# Fitting a minibinder to an IrrE-like domain

This site posed a problem of mixed chemistry. Histidines and a glutamate clustered in one region, hydrophobic side chains lay along nearby strands, and arginines and tyrosines stood among them. A binder had to cover the greasy patches without leaving polar groups buried and unpaired.

The target was an IrrE N-terminal-like domain-containing protein from Actinomycetota, possibly a single domain of it, and the binder was an 80-residue miniprotein. Every structure and effect described here was predicted, with no binding measurements involved.

Target sequence: MTHISEYAARAIALSANYSRAAPETALTYACEAVAESEIAVKNLKSADIDSWVEAISHREDIDVPNIVVTRKSPSVLATAHSEIHTICIRGAHTNQVTVLHEIAHLVIGVPTHGVLFRDELVRLSRAHISVEFASFLYSLYQATGLEMSPWPASAHQR

Starting binder: MGEYLTAQDLLDFTWDIFFALFPQYKDADKDDFRKAFLEEQGEDVTEDQLDTVQIFVEDEDADDILELVLSFAEKVKENQ

Each round altered the running best and was compared with it.

## The histidine cluster and the arginines

Round 1 changed the binder's tyrosine 4 to lysine, aspartate 59 to arginine and glutamate 60 to valine, and the predicted effect was strongly negative. Tyr4, in the first strand, had only grazed the target. In the third helix, Asp59 had hydrogen-bonded to target His101, His105 and His113, while Glu60 lay against target Pro111 and Thr112. The variant could not be placed reliably and was dropped. A long cation probably suited the histidines poorly, though that change was not isolated.

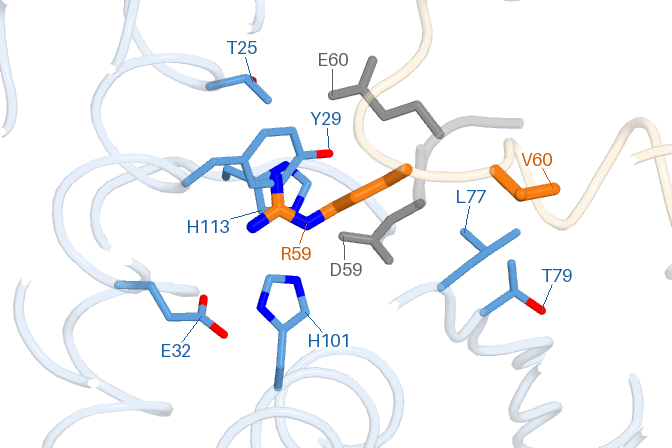
Aspartate 59 to arginine and glutamate 60 to valine, with old side chains gray, new ones orange, and target residues including His101 and His113 blue. Dashes in these pictures mark polar contacts in a single prediction; the text counts only contacts that most of the models share.

Round 2 changed aspartate 9 to glutamate in the first helix, and the design ranked higher. Asp9 had rested against target Arg90 and formed a salt bridge with it. Glu9 kept just the bridge, perhaps reaching a better geometry with its extra methylene. Elsewhere, the backbone of binder Asp59 gained a hydrogen bond to target Tyr29. This became the running best.

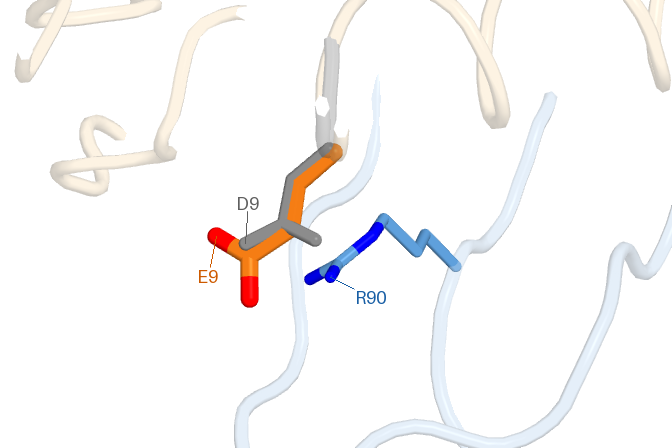
Aspartate 9 to glutamate, beside target Arg90.

Round 3 changed lysine 30 to alanine in the second helix, which was expected to reduce affinity sharply. Lys30 had sat near target Arg71, so removing a like charge might have seemed helpful. Yet no dependable binding arrangement emerged, a result the contacts did not explain. Lysine stayed.

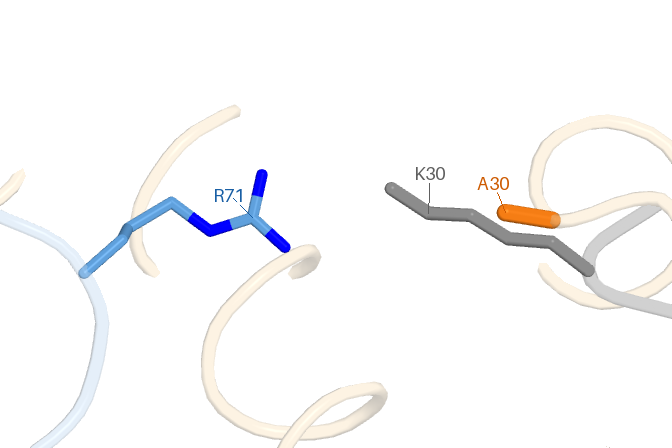
Lysine 30 to alanine, near target Arg71.

## The first helix and its surroundings

Round 4 changed threonine 14 to glutamine, with a large positive predicted effect. Neither side chain made a lasting contact with the target, but distant contacts shifted. Binder Asp59 now bonded to target Tyr29 through its side chain instead of its backbone, and binder Glu60 gained packing against target Thr25 and a hydrogen bond to the His113 backbone. Binder Glu3 and Phe13 lost touch with target Leu77 and Thr79, respectively. The benefit may therefore have been indirect, through how the binder sat. Gln14 was carried forward.

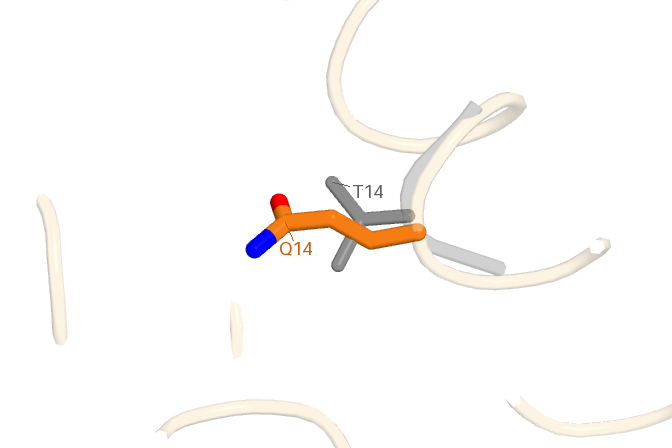
Threonine 14 to glutamine, with no target residue close enough to draw.

In round 5, phenylalanine 13 to leucine ranked far lower. The ring had nestled against target Thr70, Leu77, Cys88 and Arg90, and without it the binder had no convincing placement. Since leucine is also hydrophobic, the patch seemed to need the size or flat shape of phenylalanine, which was retained.

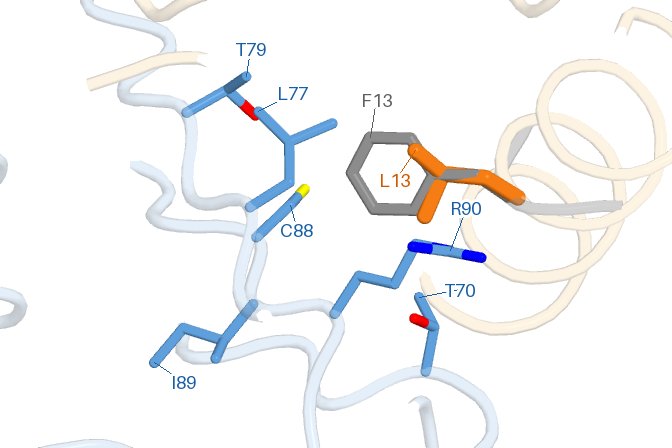
Phenylalanine 13 to leucine, among target Thr70, Leu77, Cys88 and Arg90.

Round 6 combined glutamate 3 to alanine, tyrosine 4 to aspartate and glutamate 58 to glycine, and was expected to reduce affinity greatly. All lay in the binder's strands. Glu3 had hydrogen-bonded to target Ser75, Tyr4 had brushed target Arg20, and Glu58 had both bonded to and leaned on target Tyr29. The modelled complex became uncertain, and the set was discarded. Lost hydrogen bonds or a strand loosened by glycine could each have contributed.

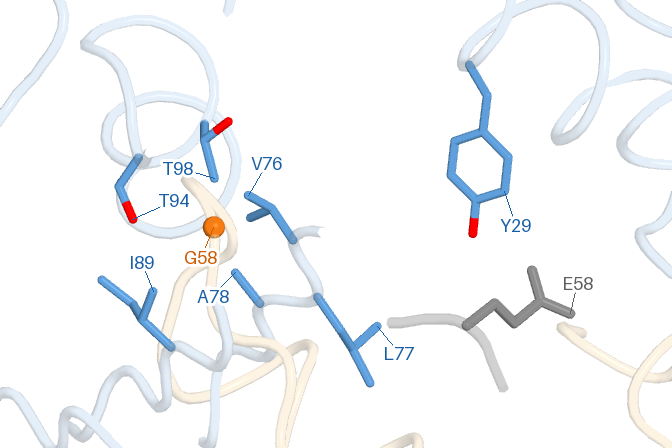
Glutamate 58 to glycine, with target residues including Tyr29 and Leu77.

Round 7 changed aspartate 12 to histidine, phenylalanine 13 to histidine and leucine 66 to aspartate. It ranked far below the running best. The changes removed Asp12's salt bridge to target Arg71, made the ring at 13 smaller and more polar, and put a charge where third-helix Leu66 had covered target His81 and Ile84. Any of these might explain why no clear binding mode remained.

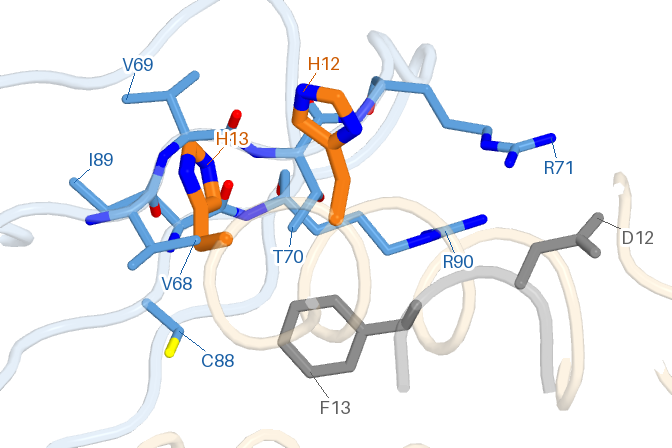
Phenylalanine 13 to histidine and aspartate 12 to histidine, near target Thr70, Arg71, Cys88 and Arg90.

## The tyrosine surface and the hydrophobic patch

Round 8 changed glutamate 58 to tyrosine in the second strand, and the predicted effect was negative. The new ring touched target Arg20, Ala21 and Tyr29 but lacked glutamate's hydrogen bond to Tyr29. The backbone of binder Phe56 gained a bond to target Arg20, while binder Asp16 lost one to the target's Arg71 backbone. Broader packing apparently did not repay the polar losses, and glutamate stayed.

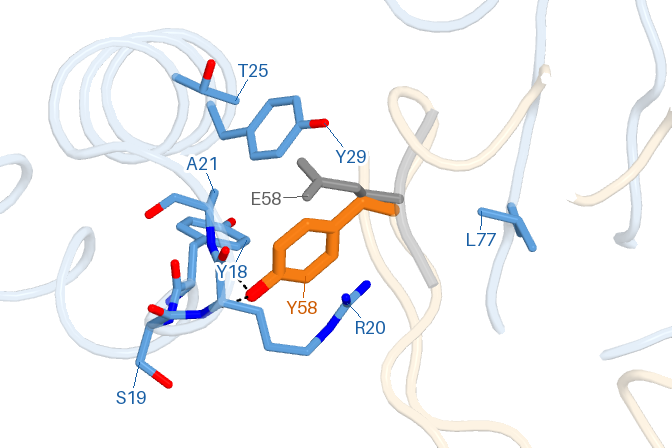
Glutamate 58 to tyrosine, beside target Arg20, Ala21 and Tyr29.

Round 9, phenylalanine 13 to glutamate, was expected to reduce affinity severely. A carboxylate replaced the ring lying over target Leu77 and Cys88, and the binder's position became unreliable. Target Arg90 offered a possible charge partner, but that presumably could not offset the lost packing and the cost of stripping water from an acid. The change was dropped.

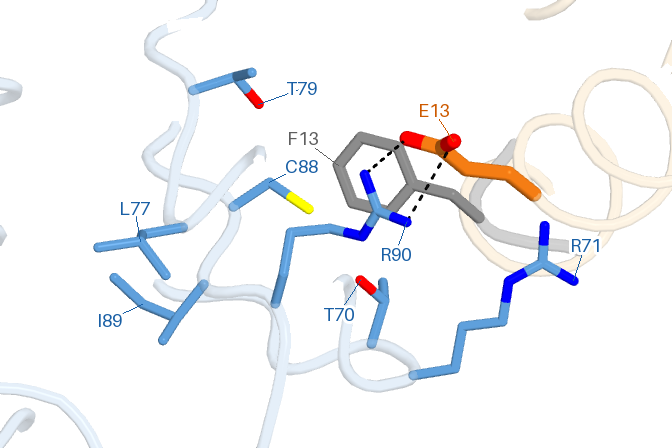
Phenylalanine 13 to glutamate, with target Thr70, Leu77, Cys88 and Arg90.

Round 10 brought together phenylalanine 13 to methionine, phenylalanine 56 to serine and glutamate 60 to methionine, and ranked much lower. Besides the ring at 13, it gave up second-strand Phe56, which had spanned target Tyr18, Arg20 and Ala21, and Glu60's hydrogen bonds to target Thr25 and His113. No trustworthy complex resulted, and the damage could not be assigned to one change. None was kept.

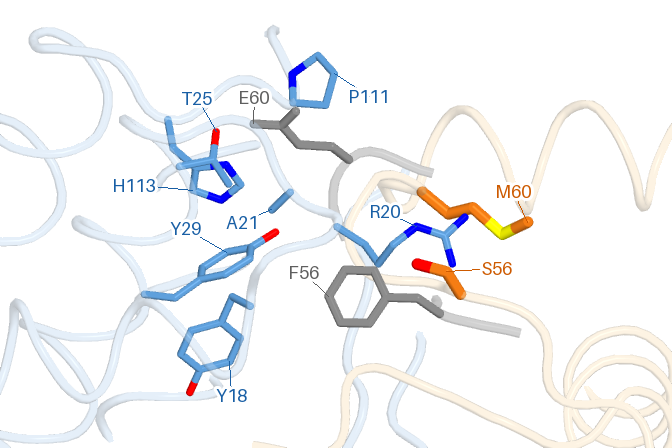
Glutamate 60 to methionine and phenylalanine 56 to serine, near target Tyr18, Arg20, Thr25 and His113.

## The periphery and the binder's strands

Round 11 changed phenylalanine 19 to glutamine, glutamine 49 to glutamate and valine 69 to isoleucine. The predicted effect was about neutral. These positions, in the first helix, a loop and the third helix, had no persistent target contact before or after. Binder Ile65 picked up a contact with target His81, but the running best stood.

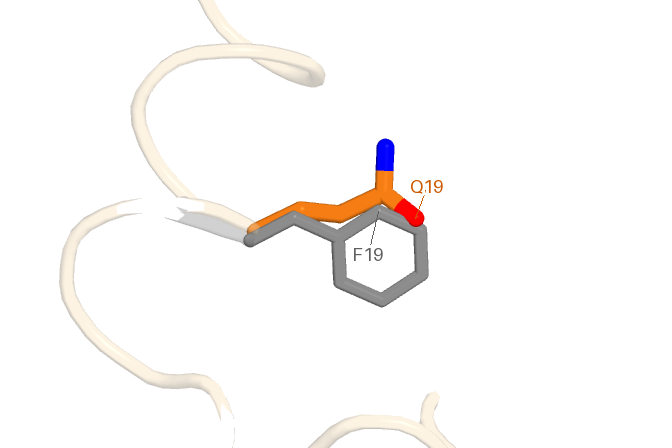
Phenylalanine 19 to glutamine, with no target residue near enough to show.

Round 12 changed glycine 2 to methionine, glutamate 3 to histidine and phenylalanine 56 to tyrosine, for a strongly negative predicted effect. Met2 settled against target Tyr18, which glycine had only skimmed. However, position 3 traded its hydrogen bond to target Ser75 for contact with Leu77, and Tyr56 kept only target Arg20 from phenylalanine's footprint. The contacts that binder Asp59 and Glu60 had gained in round 4 also vanished, suggesting that the disturbance spread. The set was left behind.

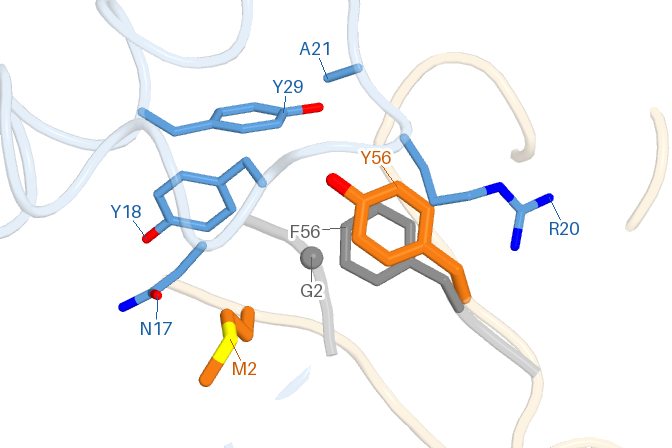
Phenylalanine 56 to tyrosine and glycine 2 to methionine, beside target Tyr18, Arg20, Ala21 and Tyr29.

Round 13 changed glycine 2 to alanine, glutamine 8 to arginine and aspartate 12 to phenylalanine, which together were expected to enhance affinity. Ala2 fitted against target Tyr18 and Tyr29, where glycine had hardly reached. Position 8 remained out of steady contact, and Phe12 lay against target Arg71 without the former salt bridge. The backbone of binder Met1 also gained a hydrogen bond to target His101. A methyl filling a gap or a ring meeting arginine could have helped, but neither was tested alone. All three changes entered the running best.

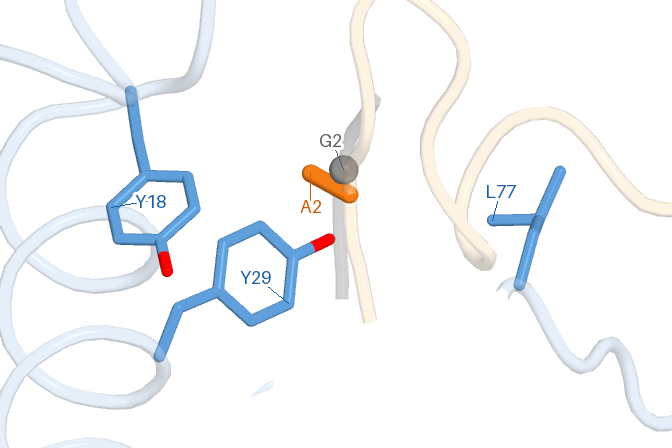
Glycine 2 to alanine, with target Tyr18, Tyr29 and Leu77.

## Contacts along the target's strands

Round 14 combined glutamate 9 to aspartate, alanine 20 to leucine and glutamate 60 to leucine, and ranked far lower. It shortened the acid facing target Arg90, undoing round 2, and added bulk where first-helix Ala20 had met target Val68. Leucine's side chain also could not replace Glu60's hydrogen bonds to target Thr25 and His113. Each was a plausible cause of the uncertain placement that followed, and none was adopted.

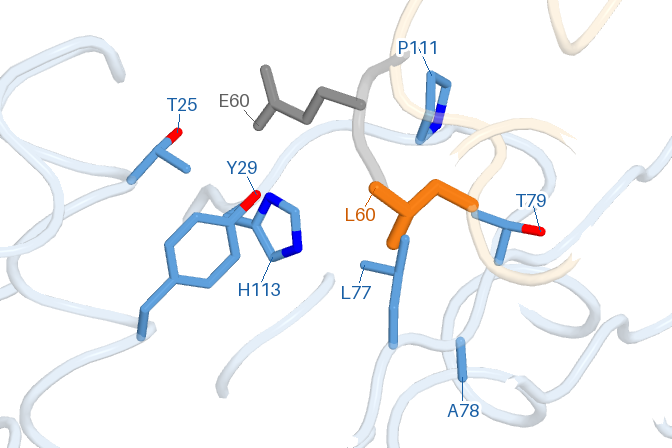
Glutamate 60 to leucine, near target Thr25, Tyr29, Pro111 and His113.

Round 15 changed glutamate 9 to tryptophan, phenylalanine 12 to glutamine and phenylalanine 56 to methionine. A large reduction in affinity was expected. The binder lost the acid paired with target Arg90 and the rings resting on target Arg71 and around Tyr18, and it found no well-defined fit. Their separate costs were unknown, and the running best was unchanged.

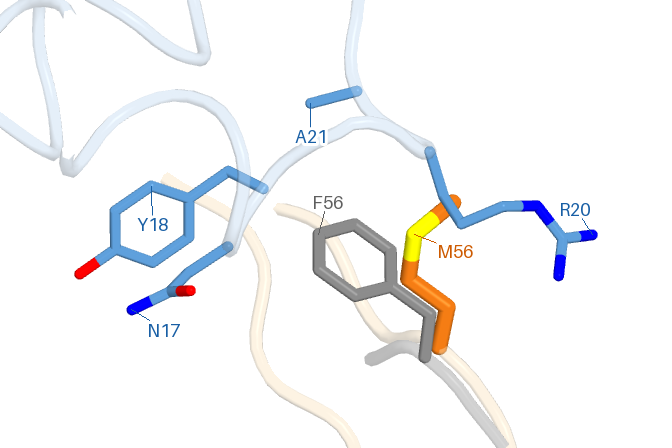
Phenylalanine 56 to methionine, beside target Asn17, Tyr18, Arg20 and Ala21.

Round 16 changed valine 57 to isoleucine in the second strand, and the predicted effect was sharply negative. Both side chains touched target Leu77, but binder Met1 lost its backbone bond to target His101. The extra carbon may have crowded a tight spot, although the contacts hardly explained so large a drop. Valine stayed.

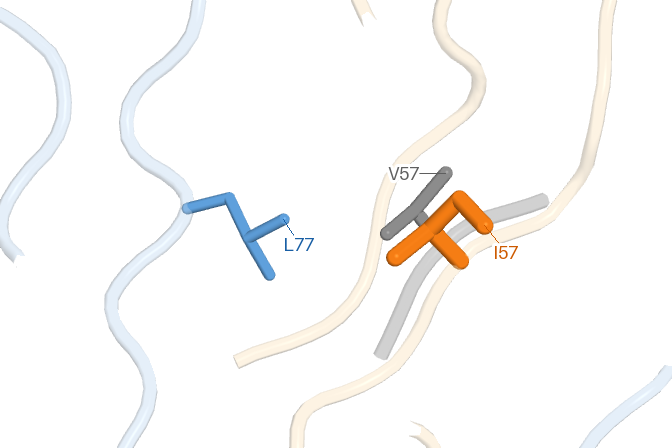
Valine 57 to isoleucine, beside target Leu77.

## What this target wants from a binder

The overall best was the round 13 design, which ranked far higher than the start and had a confidently predicted interface. It carried glycine 2 to alanine, glutamine 8 to arginine, aspartate 9 to glutamate, aspartate 12 to phenylalanine and threonine 14 to glutamine.

Final binder: MAEYLTARELLFFQWDIFFALFPQYKDADKDDFRKAFLEEQGEDVTEDQLDTVQIFVEDEDADDILELVLSFAEKVKENQ

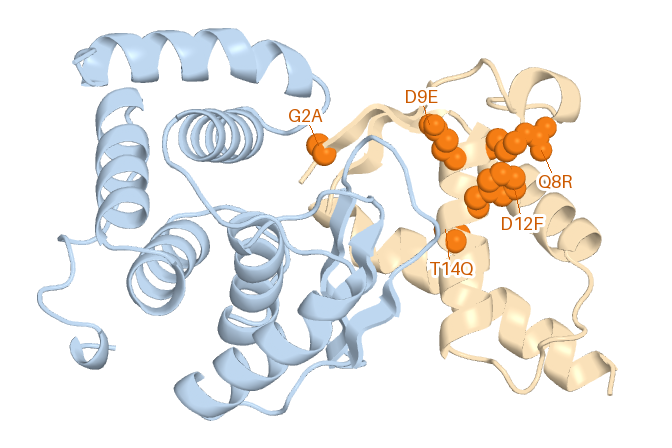
The whole final complex, with the target pale blue, the binder pale orange and side chains that differ from the start as orange spheres.

The predictions favored closely fitted hydrophobic groups, most clearly binder Phe13 over target Leu77 and Cys88, and binder Val57 against Leu77. They also favored glutamate at 9 for target Arg90 and at 58 for target Tyr29, along with Gln14 and Lys30, whose value direct contacts did not explain.

Support for other positions came only from grouped changes. It pointed to acids at binder 59 and 60 for the target's histidines, alanine at 2 against its tyrosines, phenylalanine at 56 beside its Tyr18, and room for a ring at 12 against its Arg71. The changes to avoid, on these predictions, were replacing Phe13 with an aliphatic or charged side chain, enlarging Val57, and trading away the hydrogen-bonding acids at 58 to 60.